# Fitting a nanobody to a helix of ribosome-recycling factor

The surface this nanobody covers lies mainly along the first helix of ribosome-recycling factor from Chloroflexota, a stretch rich in acidic side chains.

Target: MLEEILFDAEERMDSTFTVFEADLQGIRGNRASTSLVDRLMVNYYGQDMELRKLANISTPEPMTITIRPFDPSAAQAIETAINQANLGVNPNTDSGVVRLNMPPLTRERRQELTKLLGKRTEQARVSIRNIRRDAISDIKNLEKESEISEDESKRAQDQVQQLTDDHIKKIDDASATKEKDILEV

Starting nanobody: EVKLVESGGGLVQPGGSLRLSCAASGRTFSDYAFGWYRQTPGKQRDLVAGIHKNGRTNYGDSVKGRFTISRDNTKNTVYLQMNSLKPEDTAVYYCAALETPDSDGLRNRYWGQGTQVTVSS

Predicted structure:
């Protein structure tokens, strides 16, 4: 009973952080990153696949993403998927290789991305705190029903708080790193 | 769907050891967390040991130090090594696969059929 509450809370918090990390990878930084496109869905012969499974993706220069499909005939499908994703870049395809040239972010665009980052960060923190609330409520119910002692209840609540603090820190650290990436001069 | 088959239960003397196995088939094994639960007649199933997707483990107080959960992603198998067994460990042991919770915190659990463990002199 108590052990399952703690196990479930940790799984929920881990899932929240994983979703948050994926959201951050979709936010453009000031430098090229393969994470901008690596999970982009590409229709390859009628089957939707992630770009990273169809191609080698690299950043040979700070503002360039190079996509080398394992099958050169996939280059057109990849270009189409990039255009449909509205990433603000124009792909160039030459000899089966797709290249993305990323213009520098304007001051206004950086401000927009920083606001979006802040919103996503707060949403993730709220999710972590909601999980904490649910877990603490369940622990207190076990105590009220005398299924656990007051000492066991206090120790379990401290464990939930430690999980919360650890996940909030992970979220804050990832957010700070992305913010620096967006604002890099 | 994931299908789970437990094995390794049986009759053992106090102080003895057993190793339970849970073979998983179906959907990708690495996408699940796993738990070993046990149930005695007239009681709810209790989580005995859990293992997260990243390999972190949790144990109930009554089994901590005696039981070890592990997973082998290459064999799609979850194990429970049970040492220093006591009569109060007598129960039906169930393996469960746990989906990642959705945004509302809801998840599906998939259960095996269970394997009986009996500890008696």
């Amino acid at each position: 009973m108590l052990e399952e509450i703690l196990f479930d809370a940790e799984e929920r918090m881990d899932s929240t952080f994983t979703v948050f990390e994926a959201d951050l990878q979709g936010i453009r930084g000031n430098r090229a990153s393969t994470s901008l496109v690596d999970r982009l869905m590409v229709n390859y012969y009628g089957q939707d696949m992630e770009l990273r499974k169809l191609a080698n993706i690299s950043t040979p220069e700070p503002m360039t993403i190079t996509i080398r499909p394992f099958d050169p005939s996939a280059a057109q499908a990849i270009e189409t998927a990039i255009n449909q994703a509205n990433l603000g870049v124009n792909p160039n395809t030459d000899s089966g290789v797709v290249r993305l040239n990323m213009p520098p972010l304007t001051r206004e665009r950086r401000q927009e991305l920083t606001k979006l980052l802040g919103k996503r960060t707060e949403q993730a923190r709220v999710s972590i705190r909601n999980i904490r609330r649910d877990a603490i409520s369940d622990i207190k119910n076990l105590e009220k029903e005398s299924e656990i002692s007051e000492d066991e209840s206090k120790r379990a609540q401290d464990q939930v708080q430690q999980l919360t603090d650890d996940h909030i820190k992970k979220i804050d650290d990832a957010s700070a790193t992305k913010e620096k990436d967006i604002l890099e001069v | 769907e994931v299908k789970l088959v437990e094995s390794g239960g049986g009759l053992v003397q106090p102080g003895g050891s057993l190793r339970l196995s849970c073979a998983a088939s179906g959907r990708t094994f690495s996408d699940y967390a796993f738990g070993w639960y046990r149930q005695t007649p007239g009681k709810q199933r209790d989580l005995v040991a859990g293992i997260h997707k990243n390999g972190r483990t949790n144990y109930g107080d009554s089994v901590k130090g005696r039981f070890t959960i592990s997973r082998d992603n290459t064999k799609n198998t979850v194990y429970l090594q049970m040492n220093s067994l006591k009569p109060e460990d007598t129960a039906v042991y169930y393996c469960a696969a746990l989906e990642t919770p959705d945004s509302d915190g809801l998840r599906n659990r998939y259960w095996g059929q269970g394997t009986q463990v009996t500890v008696s002199s």

All the complexes here are computer models, and all the binding outcomes are predicted from them rather than measured. Numbering runs sequentially along each chain, without an antibody scheme.

At the start, binder A33, L47, H52, N58 and L98 surround target F7, while binder R56, R107 and R109 pair with acidic residues. Each trial swaps binder residues in the running best, initially the starting nanobody.

## Around target F7 and along CDR3

Trial 1. Should you expect A to Y at position 33, N to V at 58, L to V at 98 and R to Y at 107 to leave binding intact, or change it?

Result: Change it, much for the worse, the prediction says. Three of the original residues touch target F7, and the fourth pairs with target D8. The variant cannot be placed reliably, so its contacts are unknown, though tyrosine may be too large for position 33.

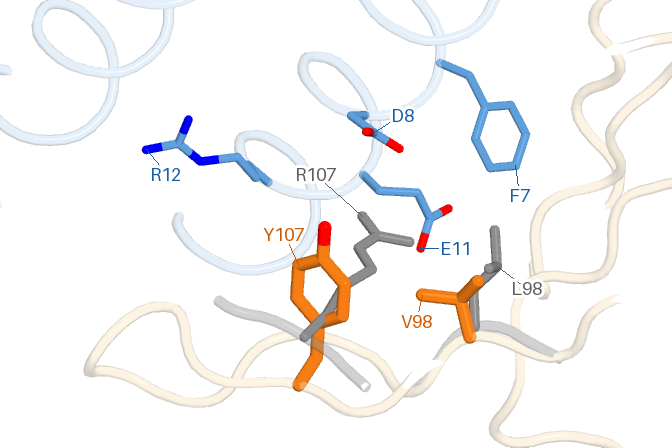
R to Y at 107 and L to V at 98, overlaid on the earlier pose, with old side chains gray, new ones orange and target F7, D8, E11 and R12 blue. Here and below, any dashes link polar atoms that lie close in one sampled model; only those that persist from model to model count as bonds in the text.

Trial 2. With D to K at position 102 and R to K at 109, does the variant bind less or more avidly than the running best?

Result: More avidly, as modelled, and both swaps carry forward. Binder K109 keeps the salt bridge to target E4 but not D8, and binder K102 only grazes target R12. These contacts don't explain the gain, though a more positive binder may suit an acidic helix.

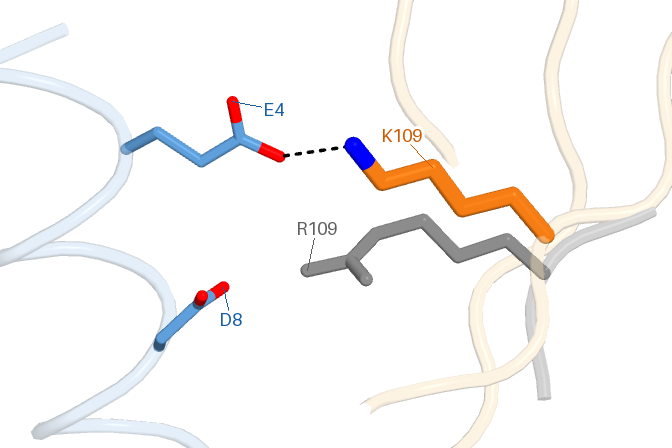
R to K at 109, beside target E4 and D8.

Trial 3. Does R to I at position 107 make the nanobody less effective at binding?

Result: No, it is predicted to be more effective, and the swap is kept. A salt bridge to target D8 gives way to packing against D8, E11 and R12, whose side-chain carbons plausibly suit isoleucine. Elsewhere a few contacts lapse, while binder K53 settles against target E11 and binder T100 hydrogen-bonds to target S15.

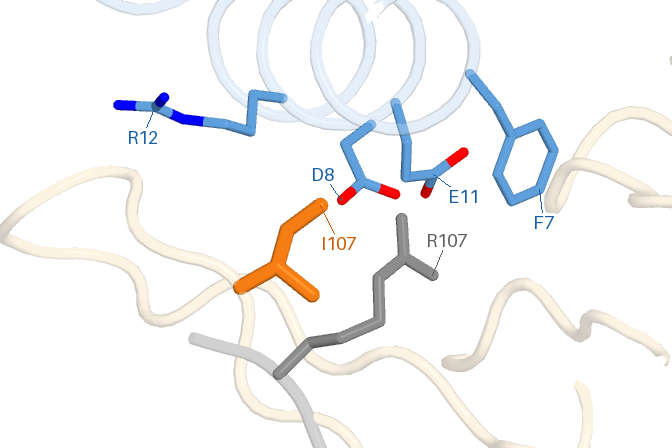
R to I at 107, with target F7, D8, E11 and R12.

Trial 4. True or false: T to V at position 100 would cost some binding?

Result: False; predicted binding is about the same, and the running best stands. Valine gives up threonine's hydrogen bond to target S15 but still lies against E11 and S15, and adds R12. The hydroxyl appears dispensable.

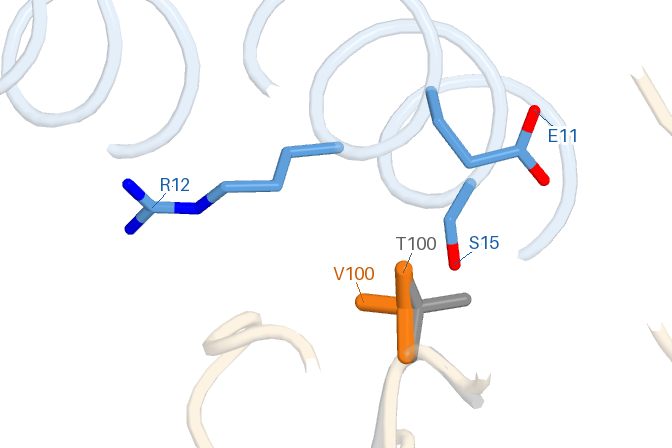
T to V at 100, with target E11, R12 and S15.

## Along the helix, from target E3 to V19

Trial 5. Claim: Y to E at position 59 makes a better binder. Agree or disagree?

Result: Disagree; the two are computed to be about equal, so tyrosine stays. It only brushes target E3, and glutamate finds no lasting partner, which suggests a peripheral position.

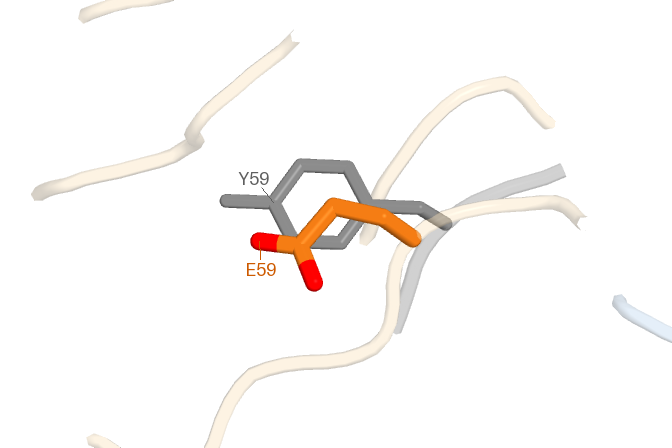
Y to E at 59, with no target residue near enough to draw.

Trial 6. Are N to L at position 58, L to I at 98, T to V at 100 and G to F at 105 likely to make the binder stickier?

Result: Yes, it is predicted to be stickier, and all four carry forward. Binder F105 keeps glycine's backbone hydrogen bond to target R12 and now covers target S15, T16 and V19. Binder L58 adds target E3 to its F7 contact, binder I98 stays on F7, and binder V100 sits as in trial 4. Broader nonpolar packing is a plausible cause, but no single swap can take the credit.

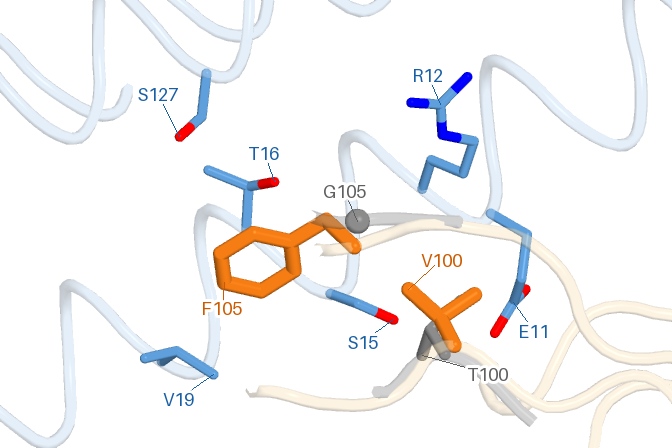
T to V at 100 and G to F at 105, with target E11, R12, S15, T16, V19 and S127.

Trial 7. Should you expect L to H at position 58 to leave binding intact, or change it?

Result: Leave it intact, by prediction, and leucine remains. Histidine rests against the same target residues, E3 and F7, and adds a hydrogen bond to E3. That bond may merely replace one with water.

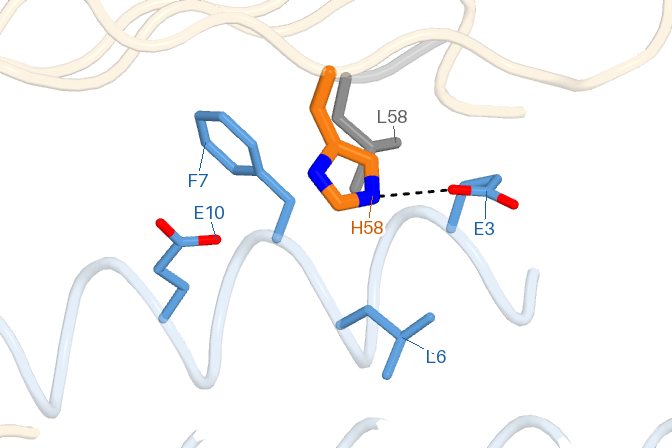
L to H at 58, with target E3, L6, F7 and E10.

## CDR2, CDR3 and the acidic side chains

Trial 8. Given I to E at position 51, K to A at 53, K to L at 102 and L to I at 106, would you say the variant binds less or more avidly?

Result: Less avidly in the model, so it is dropped. Binder K53 forms a salt bridge with target E11 and a hydrogen bond with target S15, whereas alanine offers only a backbone bond to E11. The other three positions change their contacts little. Losing that lysine may explain the decline, although the new charge at 51 could also matter.

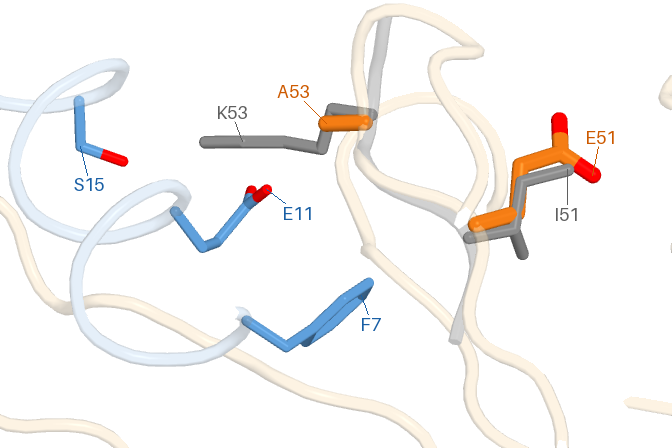
K to A at 53 and I to E at 51, with target F7, E11 and S15.

Trial 9. Does K to R at position 109 render the binder less effective?

Result: No; it is expected to be about equally effective, and lysine stays. In the current running best, lysine reaches both target E4 and D8, and arginine makes the same salt bridges. Either positive side chain seems to serve.

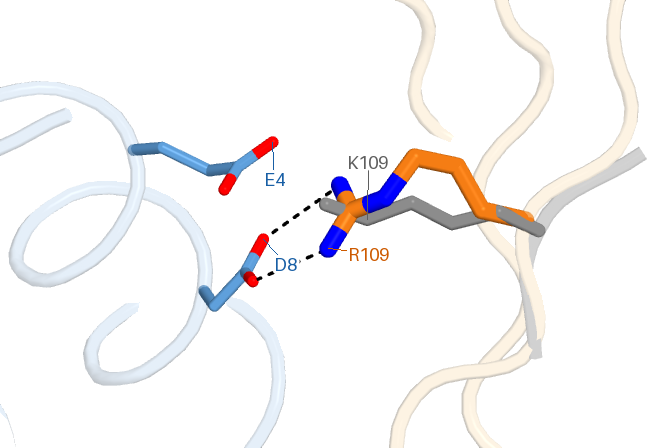
K to R at 109, facing target E4 and D8.

Trial 10. True or false: F to L at position 34, R to K at 56, I to L at 98 and K to R at 109 would cost some binding?

Result: False; modelled binding is retained, and the running best is unchanged. The salt bridges to target E10, E4 and D8 survive, position 98 still meets target F7, and position 34 still hardly reaches it. Binder Y37 loses its hydrogen bond to target E4 without evident cost.

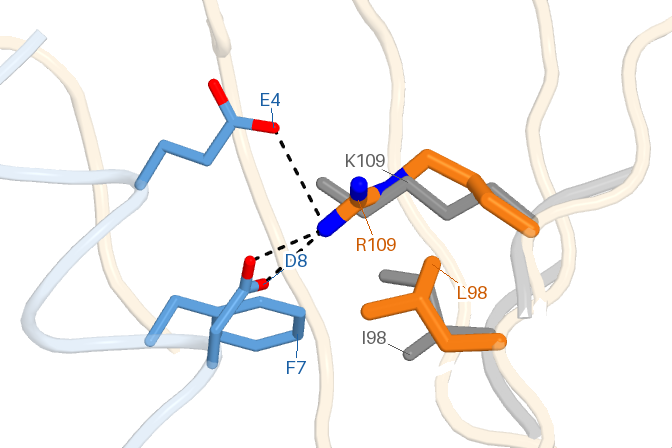
K to R at 109 and I to L at 98, with target E4, F7 and D8.

## The center of the interface and its rim

Trial 11. Claim: G to S at position 50, Y to L at 59, I to T at 98 and K to S at 102 make a better binder. Agree or disagree?

Result: Disagree; it is predicted to bind far worse and is discarded. In the running best, binder I98 and, marginally, G50 touch target F7, while binder K102 lies against target V19. The variant yields no trustworthy arrangement, so it is only a guess that polar groups near F7 are responsible.

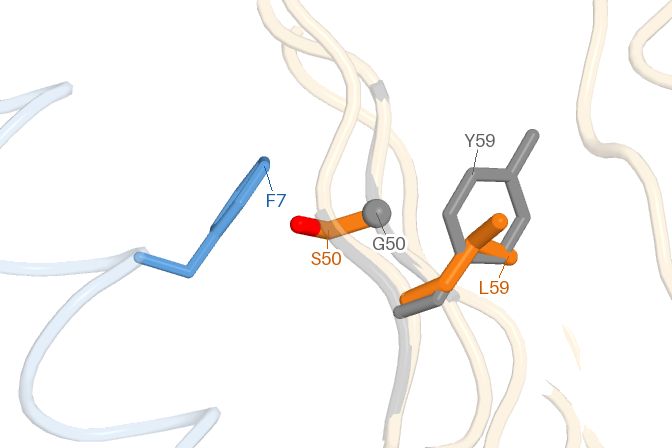
G to S at 50 and Y to L at 59, overlaid on the earlier pose, with target F7.

Trial 12. Are T to S at position 28 and K to R at 109 likely to make the binder stickier?

Result: No, predicted binding is essentially unchanged, and neither is kept. Position 28 has no stable contact in either form, and arginine again preserves the bridges to target E4 and D8.

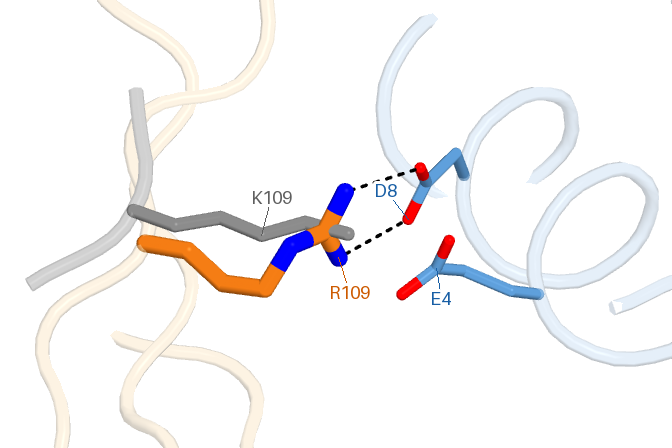
K to R at 109, next to target E4 and D8.

Trial 13. Should you expect H to I at position 52, R to S at 56, Y to A at 59 and L to F at 106 to leave binding intact, or change it?

Result: Change it, with a large predicted loss, so the running best holds. Isoleucine still covers target F7, E10 and E11 but cannot make histidine's hydrogen bond to E11, and serine forfeits the salt bridge to E10. Positions 59 and 106 have little contact before or after, so the lost polar pairings are the likelier cause.

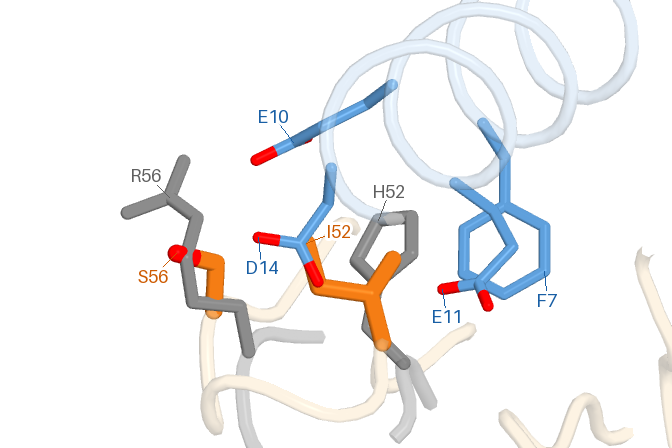
H to I at 52 and R to S at 56, with target F7, E10, E11 and D14.

Trial 14. With L to R at position 106 and K to R at 109, does the variant bind less or more avidly?

Result: About equally avidly, as computed, and neither swap is adopted. Where leucine skims target R12, binder R106 gains a salt bridge to target D134 but brings its charge near the positive R12. The two effects may cancel. Position 109 keeps its bridges.

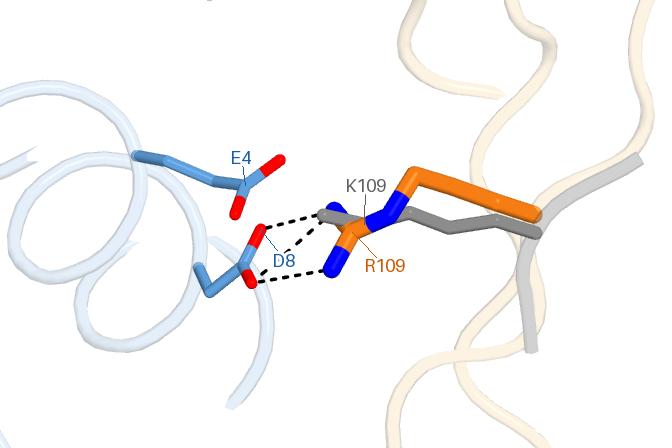
K to R at 109, with target E4 and D8.

Trial 15. Do A to F at position 33 and Y to F at 59 render the binder less effective?

Result: Yes, far less effective by prediction, and both are rejected. Binder A33 sits against target F7 and E11, and the variant has no dependable placement. Since position 59 tolerates a harsher swap in trial 5, crowding at 33 is the likelier explanation, which would also fit trial 1.

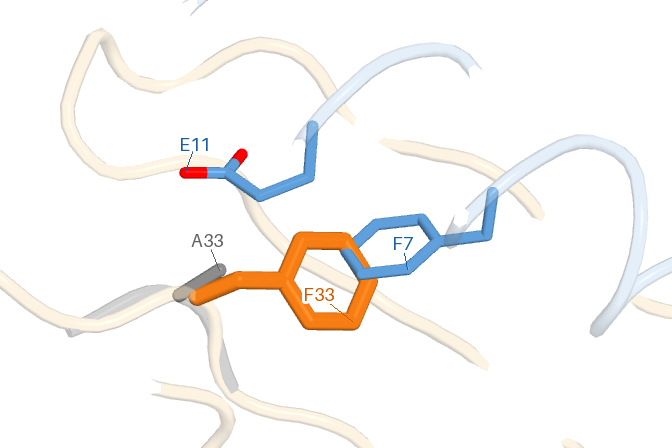
A to F at 33, overlaid on the earlier pose, with target F7 and E11.

## The whole interface

The overall best is the design from trial 6, which also carries the swaps from trials 2 and 3. It is predicted to bind far better than the start, with a confidently modelled interface.

Final nanobody: EVKLVESGGGLVQPGGSLRLSCAASGRTFSDYAFGWYRQTPGKQRDLVAGIHKNGRTLYGDSVKGRFTISRDNTKNTVYLQMNSLKPEDTAVYYCAAIEVPKSDFLINKYWGQGTQVTVSS

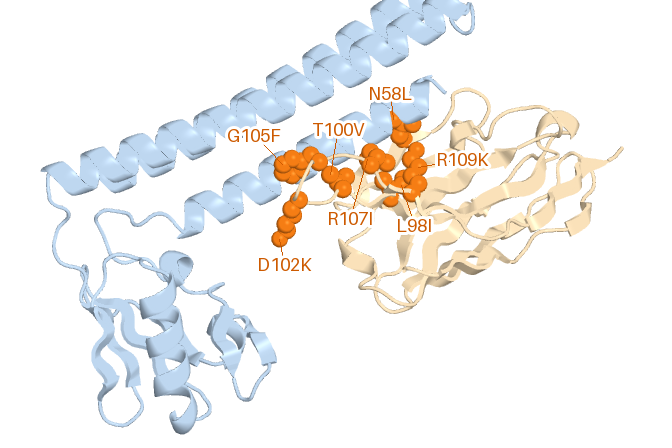
The final complex, with the target pale blue, the binder pale orange and side chains that differ from the start as orange spheres.

Around target F7, the predictions favor a small residue at binder position 33, leucine or isoleucine at 98, and leucine or histidine at 58. Binder Y37 and L47 contact this end of the helix too, but are untested. Farther along, the models favor nonpolar CDR3 packing: isoleucine at 107, which helps on its own, and phenylalanine at 105, tested only alongside other swaps. Position 100 takes valine or threonine.

For the target's acidic residues, the favored designs supply H52 and K53 toward target E11, and lysine or arginine at both 56, toward target E10, and 109, toward target E4 and D8. On the evidence of combined swaps, the predictions argue against an aromatic ring at 33, new polar residues at 50, 51 or 98, and removing the partners of target E10 and E11.